Mutations in a minibinder against a Streptomyces peptidyl-Asp metallopeptidase

Target, peptidyl-Asp metallopeptidase from Streptomyces: MPASAQRIATRMNRSLAASGLCGIIRVVHPYTATGYGGSEEFRTAHTTLKNHTAGLGRQVHEQRARYGADLVTLLVDRPERGGGTADYTPALDSSTDEYAYAVVDVDGIDLDSASHEIGHNPGLAHDRTTPAGNADGSMSVSRTRPYNTGWITEDGKHYTIMAYRSACGDRCRRISRFSGATATWKGLRLGDADNDGVRVLRETMPIVAGYRDQG

Starting minibinder: MKGKWEYVKAYPQVLYWPIVFRRGGEEDVIPVAMSPDASEEELREAIEIALEVVRDIHEEEDA

Predicted structure:
């Protein structure tokens, strides 16, 4: 478990740095939650995680406060590989610290799935070609930051962390980077002014970093 | 001219270790959030994890 958390943070920090972002994700309290027994559907696990009054949710709420964790990610080991779900608020600000939870399957080796789910917490949506509603049901483009979407490369062969492979094609490969208006990879653009995840993260990561003061 | 600068807020930052890997003429740098006082064993573990990460990223991107 602690090694999995460090692998996730390391992968995401490399993706942030490769995208030209200065923020660093630090694992402040990796632990195995007691009393949480099931590999459930992601939405059920997410609901349980966020219920501050009972069971896993109360335990995690207390740990979040104790260790000053800005974000919380639950790692689950499901029979079905991969995936996850996460909080997303299109109007993220200093009062939205309850939209800070993600659930990610650790059984897959695809650490970019974890980066994808965690990327929702600071306000990133999917690619523009994914229908309204995703595995989580409702991650629409932000009206406040209407550039909060991922990217499918112009050659139709690659997609950024927040985009879906299904929107690109079954043979597409993910690039471990976020979309950005000036971002490029091997000569391919990774976004434009309307698809600029880097801009979102530059604006929202400082807000997220203030969710829990360690004062 | 522009307005006066004012202090707003300051947070302590955790130092990180840029871990550098090379493949031929190509370098990749993996930033790892870790204490500057990390033990040799902690650093070794961080390097092993970062190596897995760099290999996985480039295997996917190179394909």
């Amino acid at each position: 478990m602690p090694a999995s958390a460090q692998r996730i943070a390391t992968r995401m920090n490399r993706s942030l740095a490769a995208s030209g972002l200065c923020g660093i994700i630090r694992v402040v309290h990796p632990y195995t939650a007691t009393g949480y027994g099931g590999s459930e559907e992601f939405r059920t696990a997410h609901t349980t995680l966020k219920n501050h009054t009972a069971g896993l949710g109360r335990q995690v709420h207390e740990q979040r406060a104790r260790y000053g964790a800005d974000l919380v990610t639950l790692l689950v080991d499901r029979p079905e590989r991969g995936g996850g779900t996460a909080d997303y608020t299109p109007a993220l600000d200093s009062s939205t610290d309850e939209y800070a939870y993600a659930v990610v399957d650790v059984d897959g080796i695809d650490l970019d799935s974890a980066s994808h789910e965690i990327g929702h917490n600071p306000g990133l949506a999917h690619d523009r070609t994914t229908p309204a509603g995703n595995a989580d049901g409702s991650m629409s483009v932000s009206r406040t930051r209407p550039y909060n979407t991922g990217w499918i490369t112009e050659d139709g062969k690659h997609y950024t962390i927040m985009a879906y492979r299904s929107a690109c094609g079954d043979r597409c490969r993910r690039i471990s980077r976020f979309s950005g208006a000036t971002a490029t990879w091997k000569g391919l653009r990774l976004g434009d002014a309307d698809n600029d995840g880097v801009r979102v993260l530059r604006e929202t990561m400082p807000i997220v970093a203030g969710y829990r003061d360690q004062g | 001219m522009k307005g006066k600068w004012e202090y707003v807020k300051a947070y302590p930052q955790v130092l990180y270790w840029p871990i550098v890997f090379r493949r031929g003429g190509e370098e990749d740098v993996i930033p790892v959030a870790m204490s500057p006082d990390a033990s040799e064993e902690e650093l070794r573990e961080a390097i092993e994890i970062a190596l897995e990460v760099v290999r996985d990223i480039h295997e996917e991107e190179d394909a």

All structures and binding outcomes described here were predicted by computation, and none was measured.

1. D62Y left predicted binding about the same. In the binder's terminal loop, D62 had only grazed target K186, whereas the tyrosine lay against target W185 and K186 and hydrogen-bonded to the lysine. Binder E60 also gained a salt bridge to target R174, but binder A63 lost contact with target R173, and binder D56 came near the like charge of target D110. These changes may have cancelled out. The starting sequence remained the working design.

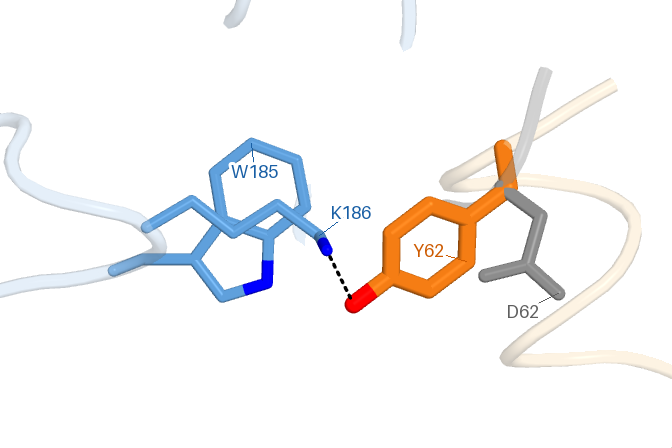
D62Y beside target W185 and K186, with the old side chain in gray, the new one in orange and target residues in blue. These views use one predicted model apiece and draw its polar contacts as dashes; a bond that most other predictions lack is treated as absent in the text.

2. P31H+D56H was predicted to bind far worse and was dropped. P31, on the binder's third strand, had rested against target N13, A17 and I24, while D56, on its helix, had only brushed target R7 and R11. The mutant could not be placed reliably on the target. Histidine may have been too bulky for the proline's site, although the effects of the two mutations could not be separated.

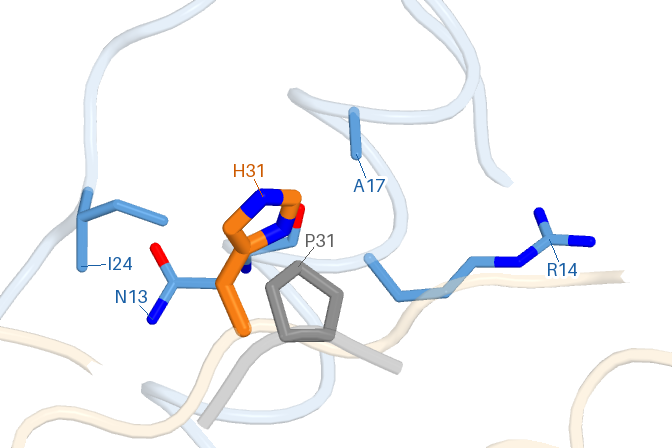
P31H overlaid on the earlier design's pose, with target N13, R14, A17 and I24.

3. I57P came out far behind in the prediction. The isoleucine had reached from the binder's helix to target R11, R14 and S176, and with proline no dependable binding arrangement emerged. Proline lacks the backbone NH needed for helical hydrogen bonding, so it probably distorted the helix as well as removing a well-placed nonpolar side chain. I57 was kept.

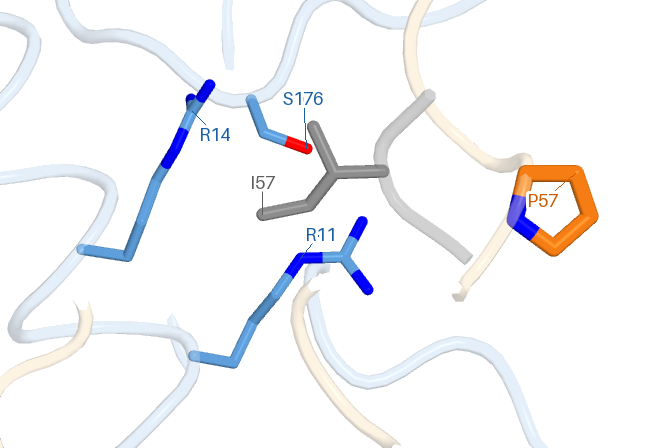
I57P overlaid on the earlier design's pose, with target R11, R14 and S176.

4. E61S was predicted to diminish binding and was not adopted. At the end of the binder's helix, E61 had hydrogen-bonded to the backbone of target S176, leaned on target W185 and bonded through its own backbone to target K186. Serine kept only the W185 contact among these, and binder P31 drew away from target I24. New backbone hydrogen bonds, from binder S61 to target H158 and binder E59 to target R173, apparently did not compensate.

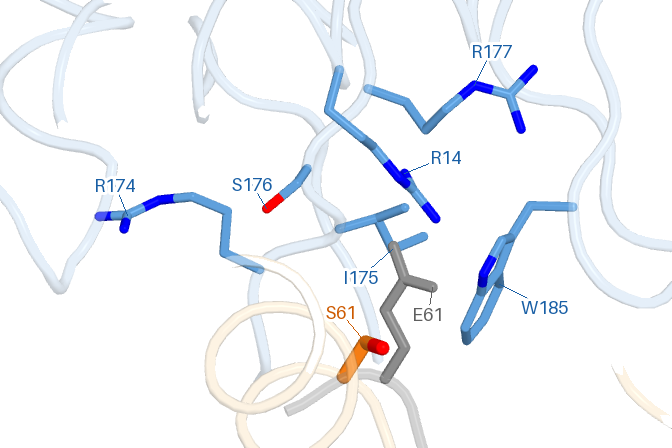
E61S among target R14, R174, I175, S176, R177 and W185.

5. With E61Q, the design was predicted to bind worse. Glutamine still touched target W185, but the hydrogen bonds to target S176 and K186 disappeared, the binder shifted, and its A63 left target R173. Because glutamine has about the reach of glutamate, length alone seemed insufficient here, and the carboxylate itself probably mattered. E61 stayed.

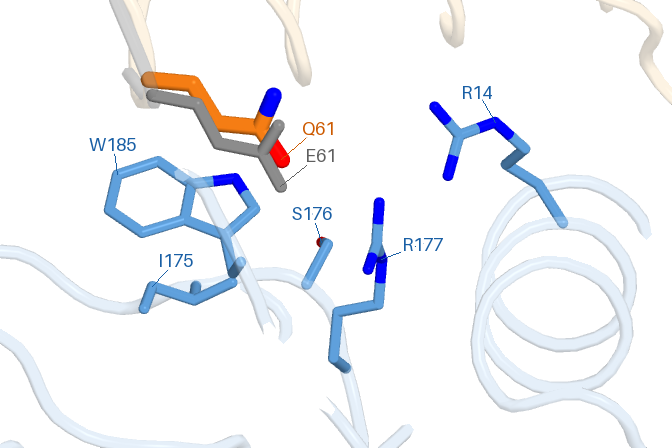
E61Q among target R14, I175, S176, R177 and W185.

6. R55E+E60Q was predicted to boost binding and became the working design. Position 55 on the binder's helix had no lasting target contact as either residue. E60 had lain against target R173, formed a salt bridge with it and hydrogen-bonded to the backbone of target R174. Q60 gave up the salt bridge but kept the R174 bond, settled against that residue, bonded through its backbone to R173, and added hydrogen bonds to target R11, D112 and S176. An amide both donates and accepts hydrogen bonds, which plausibly suited this site of mixed charge, though R55E may also have contributed.

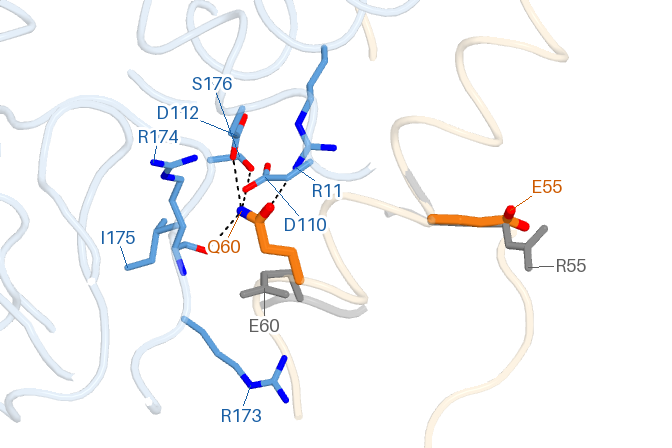
E60Q and R55E, shown with target R11, D110, D112, R173, R174, I175 and S176.

7. I30D was predicted to diminish binding greatly and was discarded. On the binder's third strand, I30 had lain against target R14, and the aspartate mutant had no reliably modelled complex. An acid beside an arginine might look attractive, but the isoleucine probably covered the arginine's hydrocarbon stem, where a short charged group would be costly to strip of water.

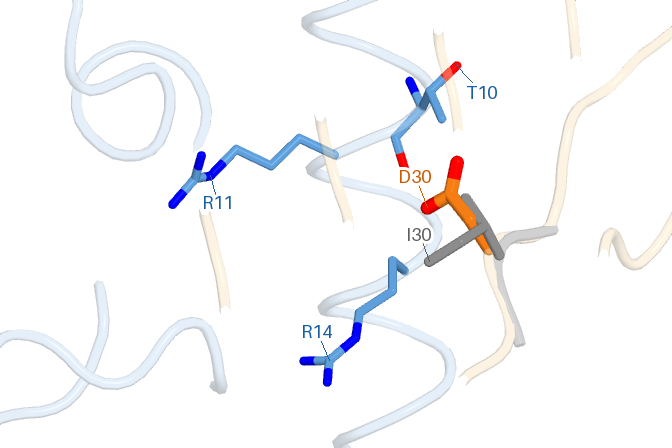
I30D overlaid on the earlier design's pose, with target T10, R11 and R14.

8. L51N came out ahead in the prediction and was carried forward. Neither leucine nor asparagine at this position on the binder's helix made persistent contact with the target, so the contacts did not explain the gain.

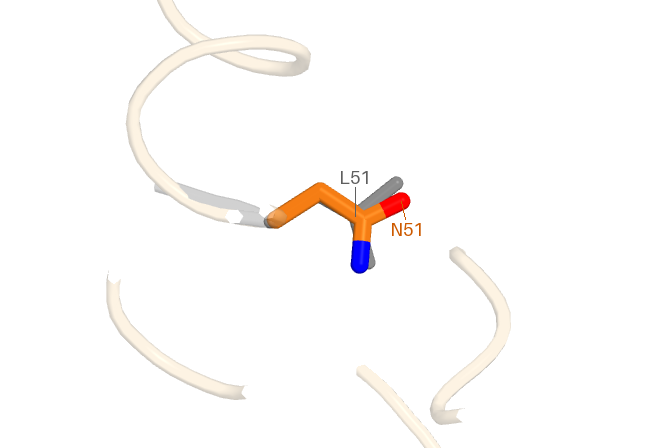
L51N, with no target residue near enough to be drawn.

9. E48R made no appreciable difference to predicted binding. Neither side chain at this binder helix position engaged the target consistently, which may be why even a charge reversal was tolerated. The working design kept E48.

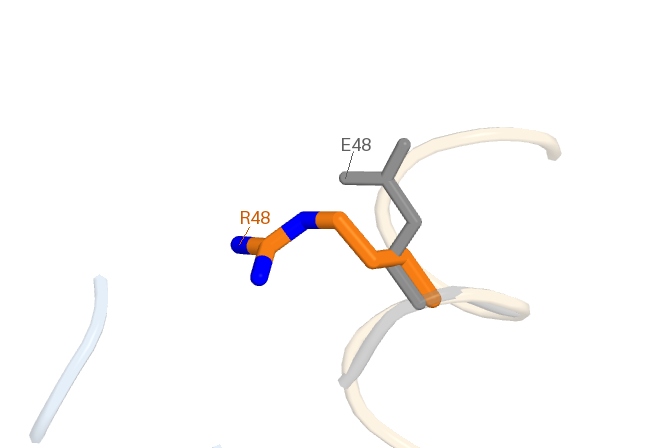
E48R, with no target residue close enough to show.

10. V29G+V32F was predicted to bind far worse and was set aside. Both valines sat on the binder's third strand at the margin of the interface, V29 just reaching target R14 and V32 skimming target Q6 and T10. The mutant found no well-defined position on the target. Glycine could have loosened the strand, or phenylalanine could have crowded the target's helix, but neither mutation was tested alone.

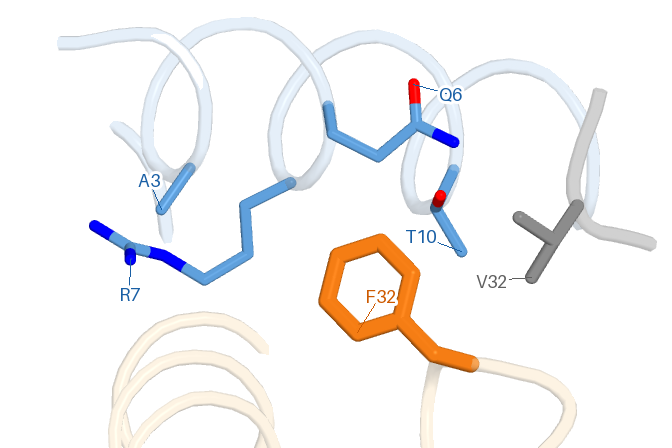
V32F overlaid on the earlier design's pose, with target A3, Q6, R7 and T10.

11. In the prediction, I30Q+I49Y came out far behind the working design. Binder I30 had covered target R14, and I49, on the binder's helix, had fitted against target Q6 and R7. No trustworthy complex was obtained after the change. Added polarity at position 30, added bulk at position 49, or both could have been responsible. Both isoleucines were retained.

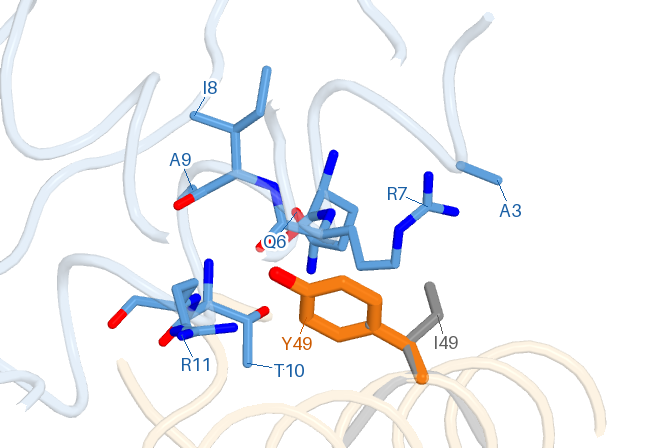
I49Y overlaid on the earlier design's pose, with target residues including Q6, R7, T10 and R11.

12. Y16F+A33K was predicted to diminish binding sharply and was not kept. Y16, on the binder's second strand, had rested on target I24, whereas phenylalanine, lacking only the hydroxyl, held no stable contact. In a binder loop, A33 had touched target R26 and hydrogen-bonded through its backbone to target Q6; lysine preserved only the R26 contact. The lost contacts and a positive charge placed beside an arginine were both plausible causes.

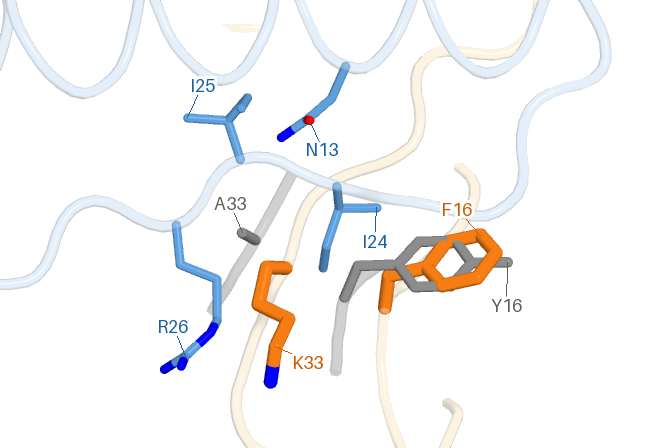
A33K and Y16F, shown with target N13, I24, I25 and R26.

13. The V14P design was predicted to bind better and became the working design. This binder loop position had no sustained contact with the target before or after the mutation. Proline restricts the backbone and might have steadied the loop leading toward binder Y16, but the contacts themselves offered no explanation.

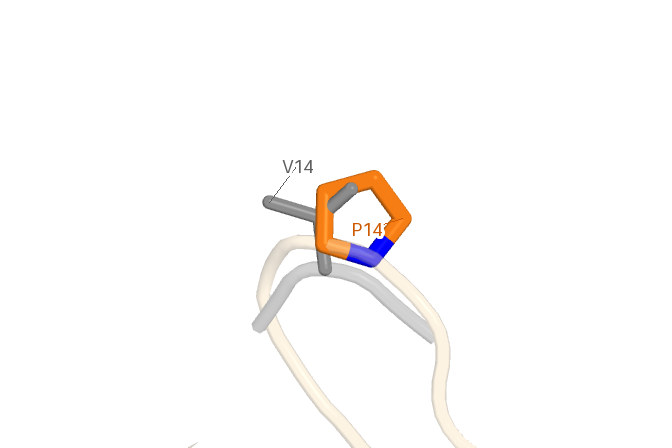
V14P, with no target residue within drawing distance.

14. Y16I+I57W came out behind in the prediction and was dropped. Binder I16 scarcely reached target I24, on which the tyrosine had rested. W57 kept the isoleucine's contacts with target R11, R14 and S176 and extended to S15, A18 and R177. Binder E61 gained a salt bridge to target R177 and a backbone hydrogen bond to target K186, but lost its contact with target I175 and its bond to the S176 backbone. Binder Q60 also ceased to lie against target R174. The large ring may have displaced useful neighbors, although Y16I could equally have caused the decline.

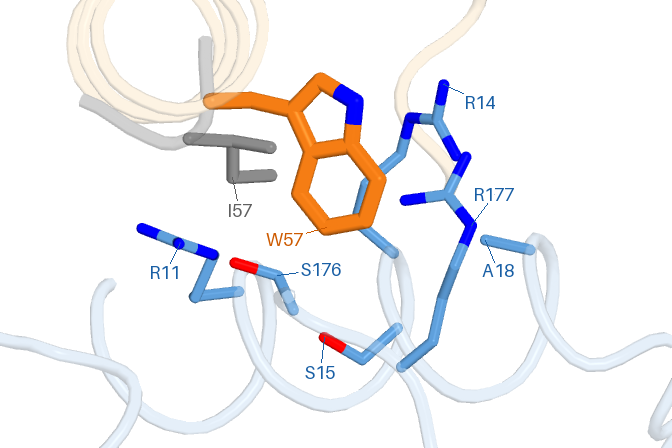
I57W among target R11, R14, S15, A18, S176 and R177.

15. A33Q was predicted to bind about as well as the working design, which kept its alanine. Glutamine maintained the binder loop's contact with target R26, and also reached target V27 and hydrogen-bonded to its backbone. The new bond may only have repaid the cost of ordering a flexible side chain and removing its water.

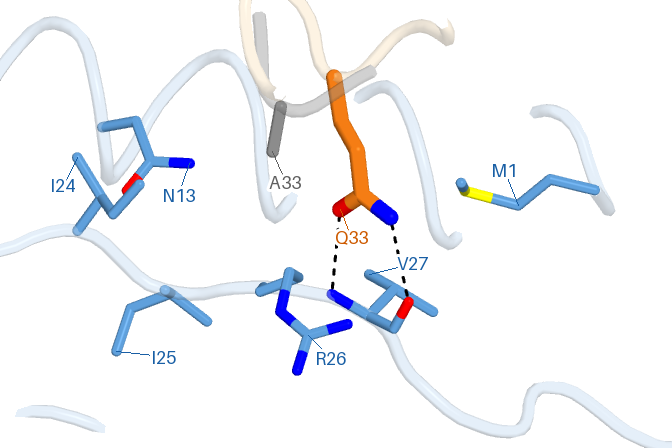
A33Q beside target M1, N13, I24, I25, R26 and V27.

16. I30N+A33P was predicted to diminish binding and was not carried forward. Binder N30 still lay against target R14, and P33 added target I24 to the alanine's contact with R26, but binder P31 lost touch with target R14. As in designs 7 and 11, a polar replacement for I30 accompanied a decline, suggesting a preference for a nonpolar side chain there. An effect of the new proline could not be excluded.

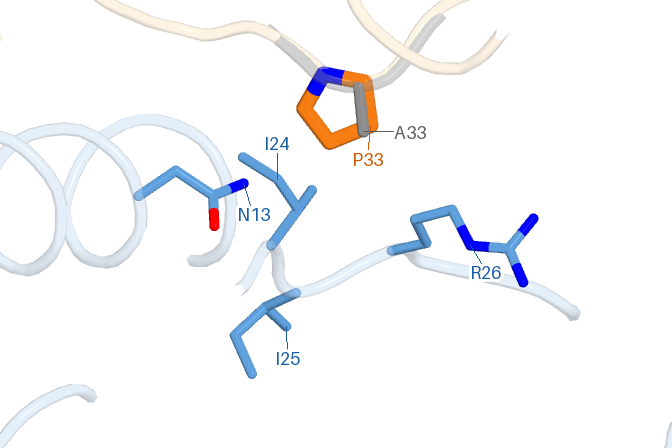
A33P beside target N13, I24, I25 and R26.

17. With E61N, the design was predicted to bind worse, so the glutamate remained. Binder E61 had contacted target I175 and W185 and hydrogen-bonded to the backbone of target S176, whereas asparagine held on to W185 alone. Serine, glutamine and asparagine had each lost the S176 bond, which supported the inference that it required both the reach and the carboxylate of glutamate.

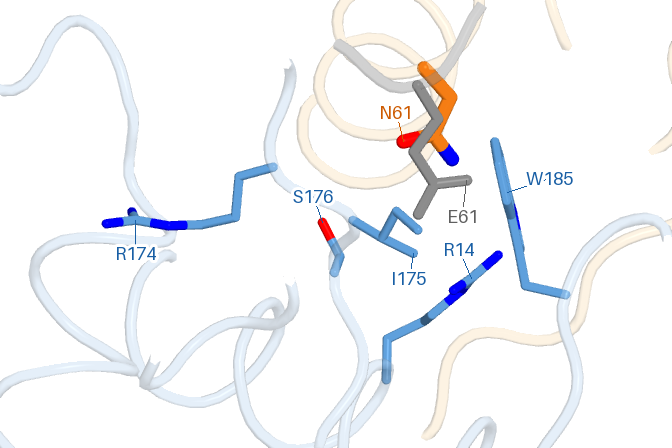
E61N among target R14, R174, I175, S176 and W185.

The best design overall was design 13, which carried V14P+L51N+R55E+E60Q. Its interface was modelled with confidence, and it was predicted to bind far better than the starting minibinder.

Final sequence: MKGKWEYVKAYPQPLYWPIVFRRGGEEDVIPVAMSPDASEEELREAIEIANEVVEDIHEQEDA

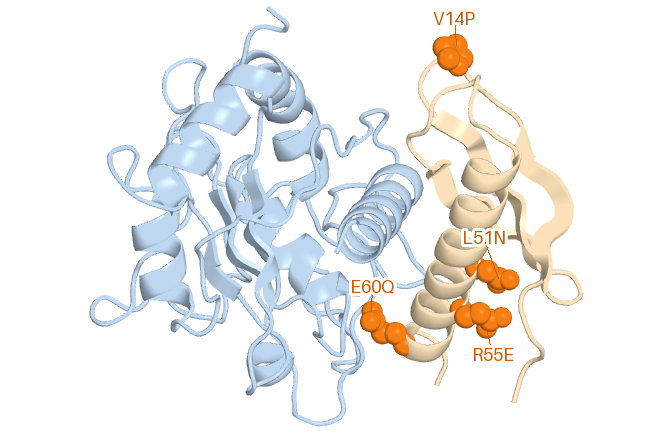
The whole final complex, with the target in pale blue, the binder in pale orange and the side chains that differ from the start as orange spheres.

Against this target, the predictions favored compact nonpolar side chains laid along an arginine-rich helix. From the binder's own helix, I49 met target Q6 and R7, V53 met T10 and R11, and I57 met R11, R14 and the loop residue S176. From its third strand, I30 covered target R14, and P31 fitted against N13, R14 and A17. Binder Y16 and A33 extended this surface to target I24 and R26. Acidic binder residues supplied salt bridges, D28 to target R14, E52 to R7 and D62 to K186, although the first two were never varied and the last could be replaced by tyrosine without predicted loss.

At the end of the binder's helix, the predictions favored specific polar groups: a glutamine at position 60, linking target R11 and D112 with the R173 and R174 loop, and a glutamate at position 61, bonding to the target's S176 backbone. Away from the interface they favored binder P14 and N51, for reasons the contacts did not reveal, while E55 was assessed only together with Q60.

The predictions argued against proline at binder position 57, aspartate at 30, and neutral polar substitutes for E61. Less certainly, because the mutations came in pairs, they also disfavored amides at 30, bulky rings at 31, 32, 49 and 57, glycine at 29, lysine at 33 and replacement of Y16. Additional contacts alone did not ensure better predicted binding, particularly where existing ones were lost in exchange.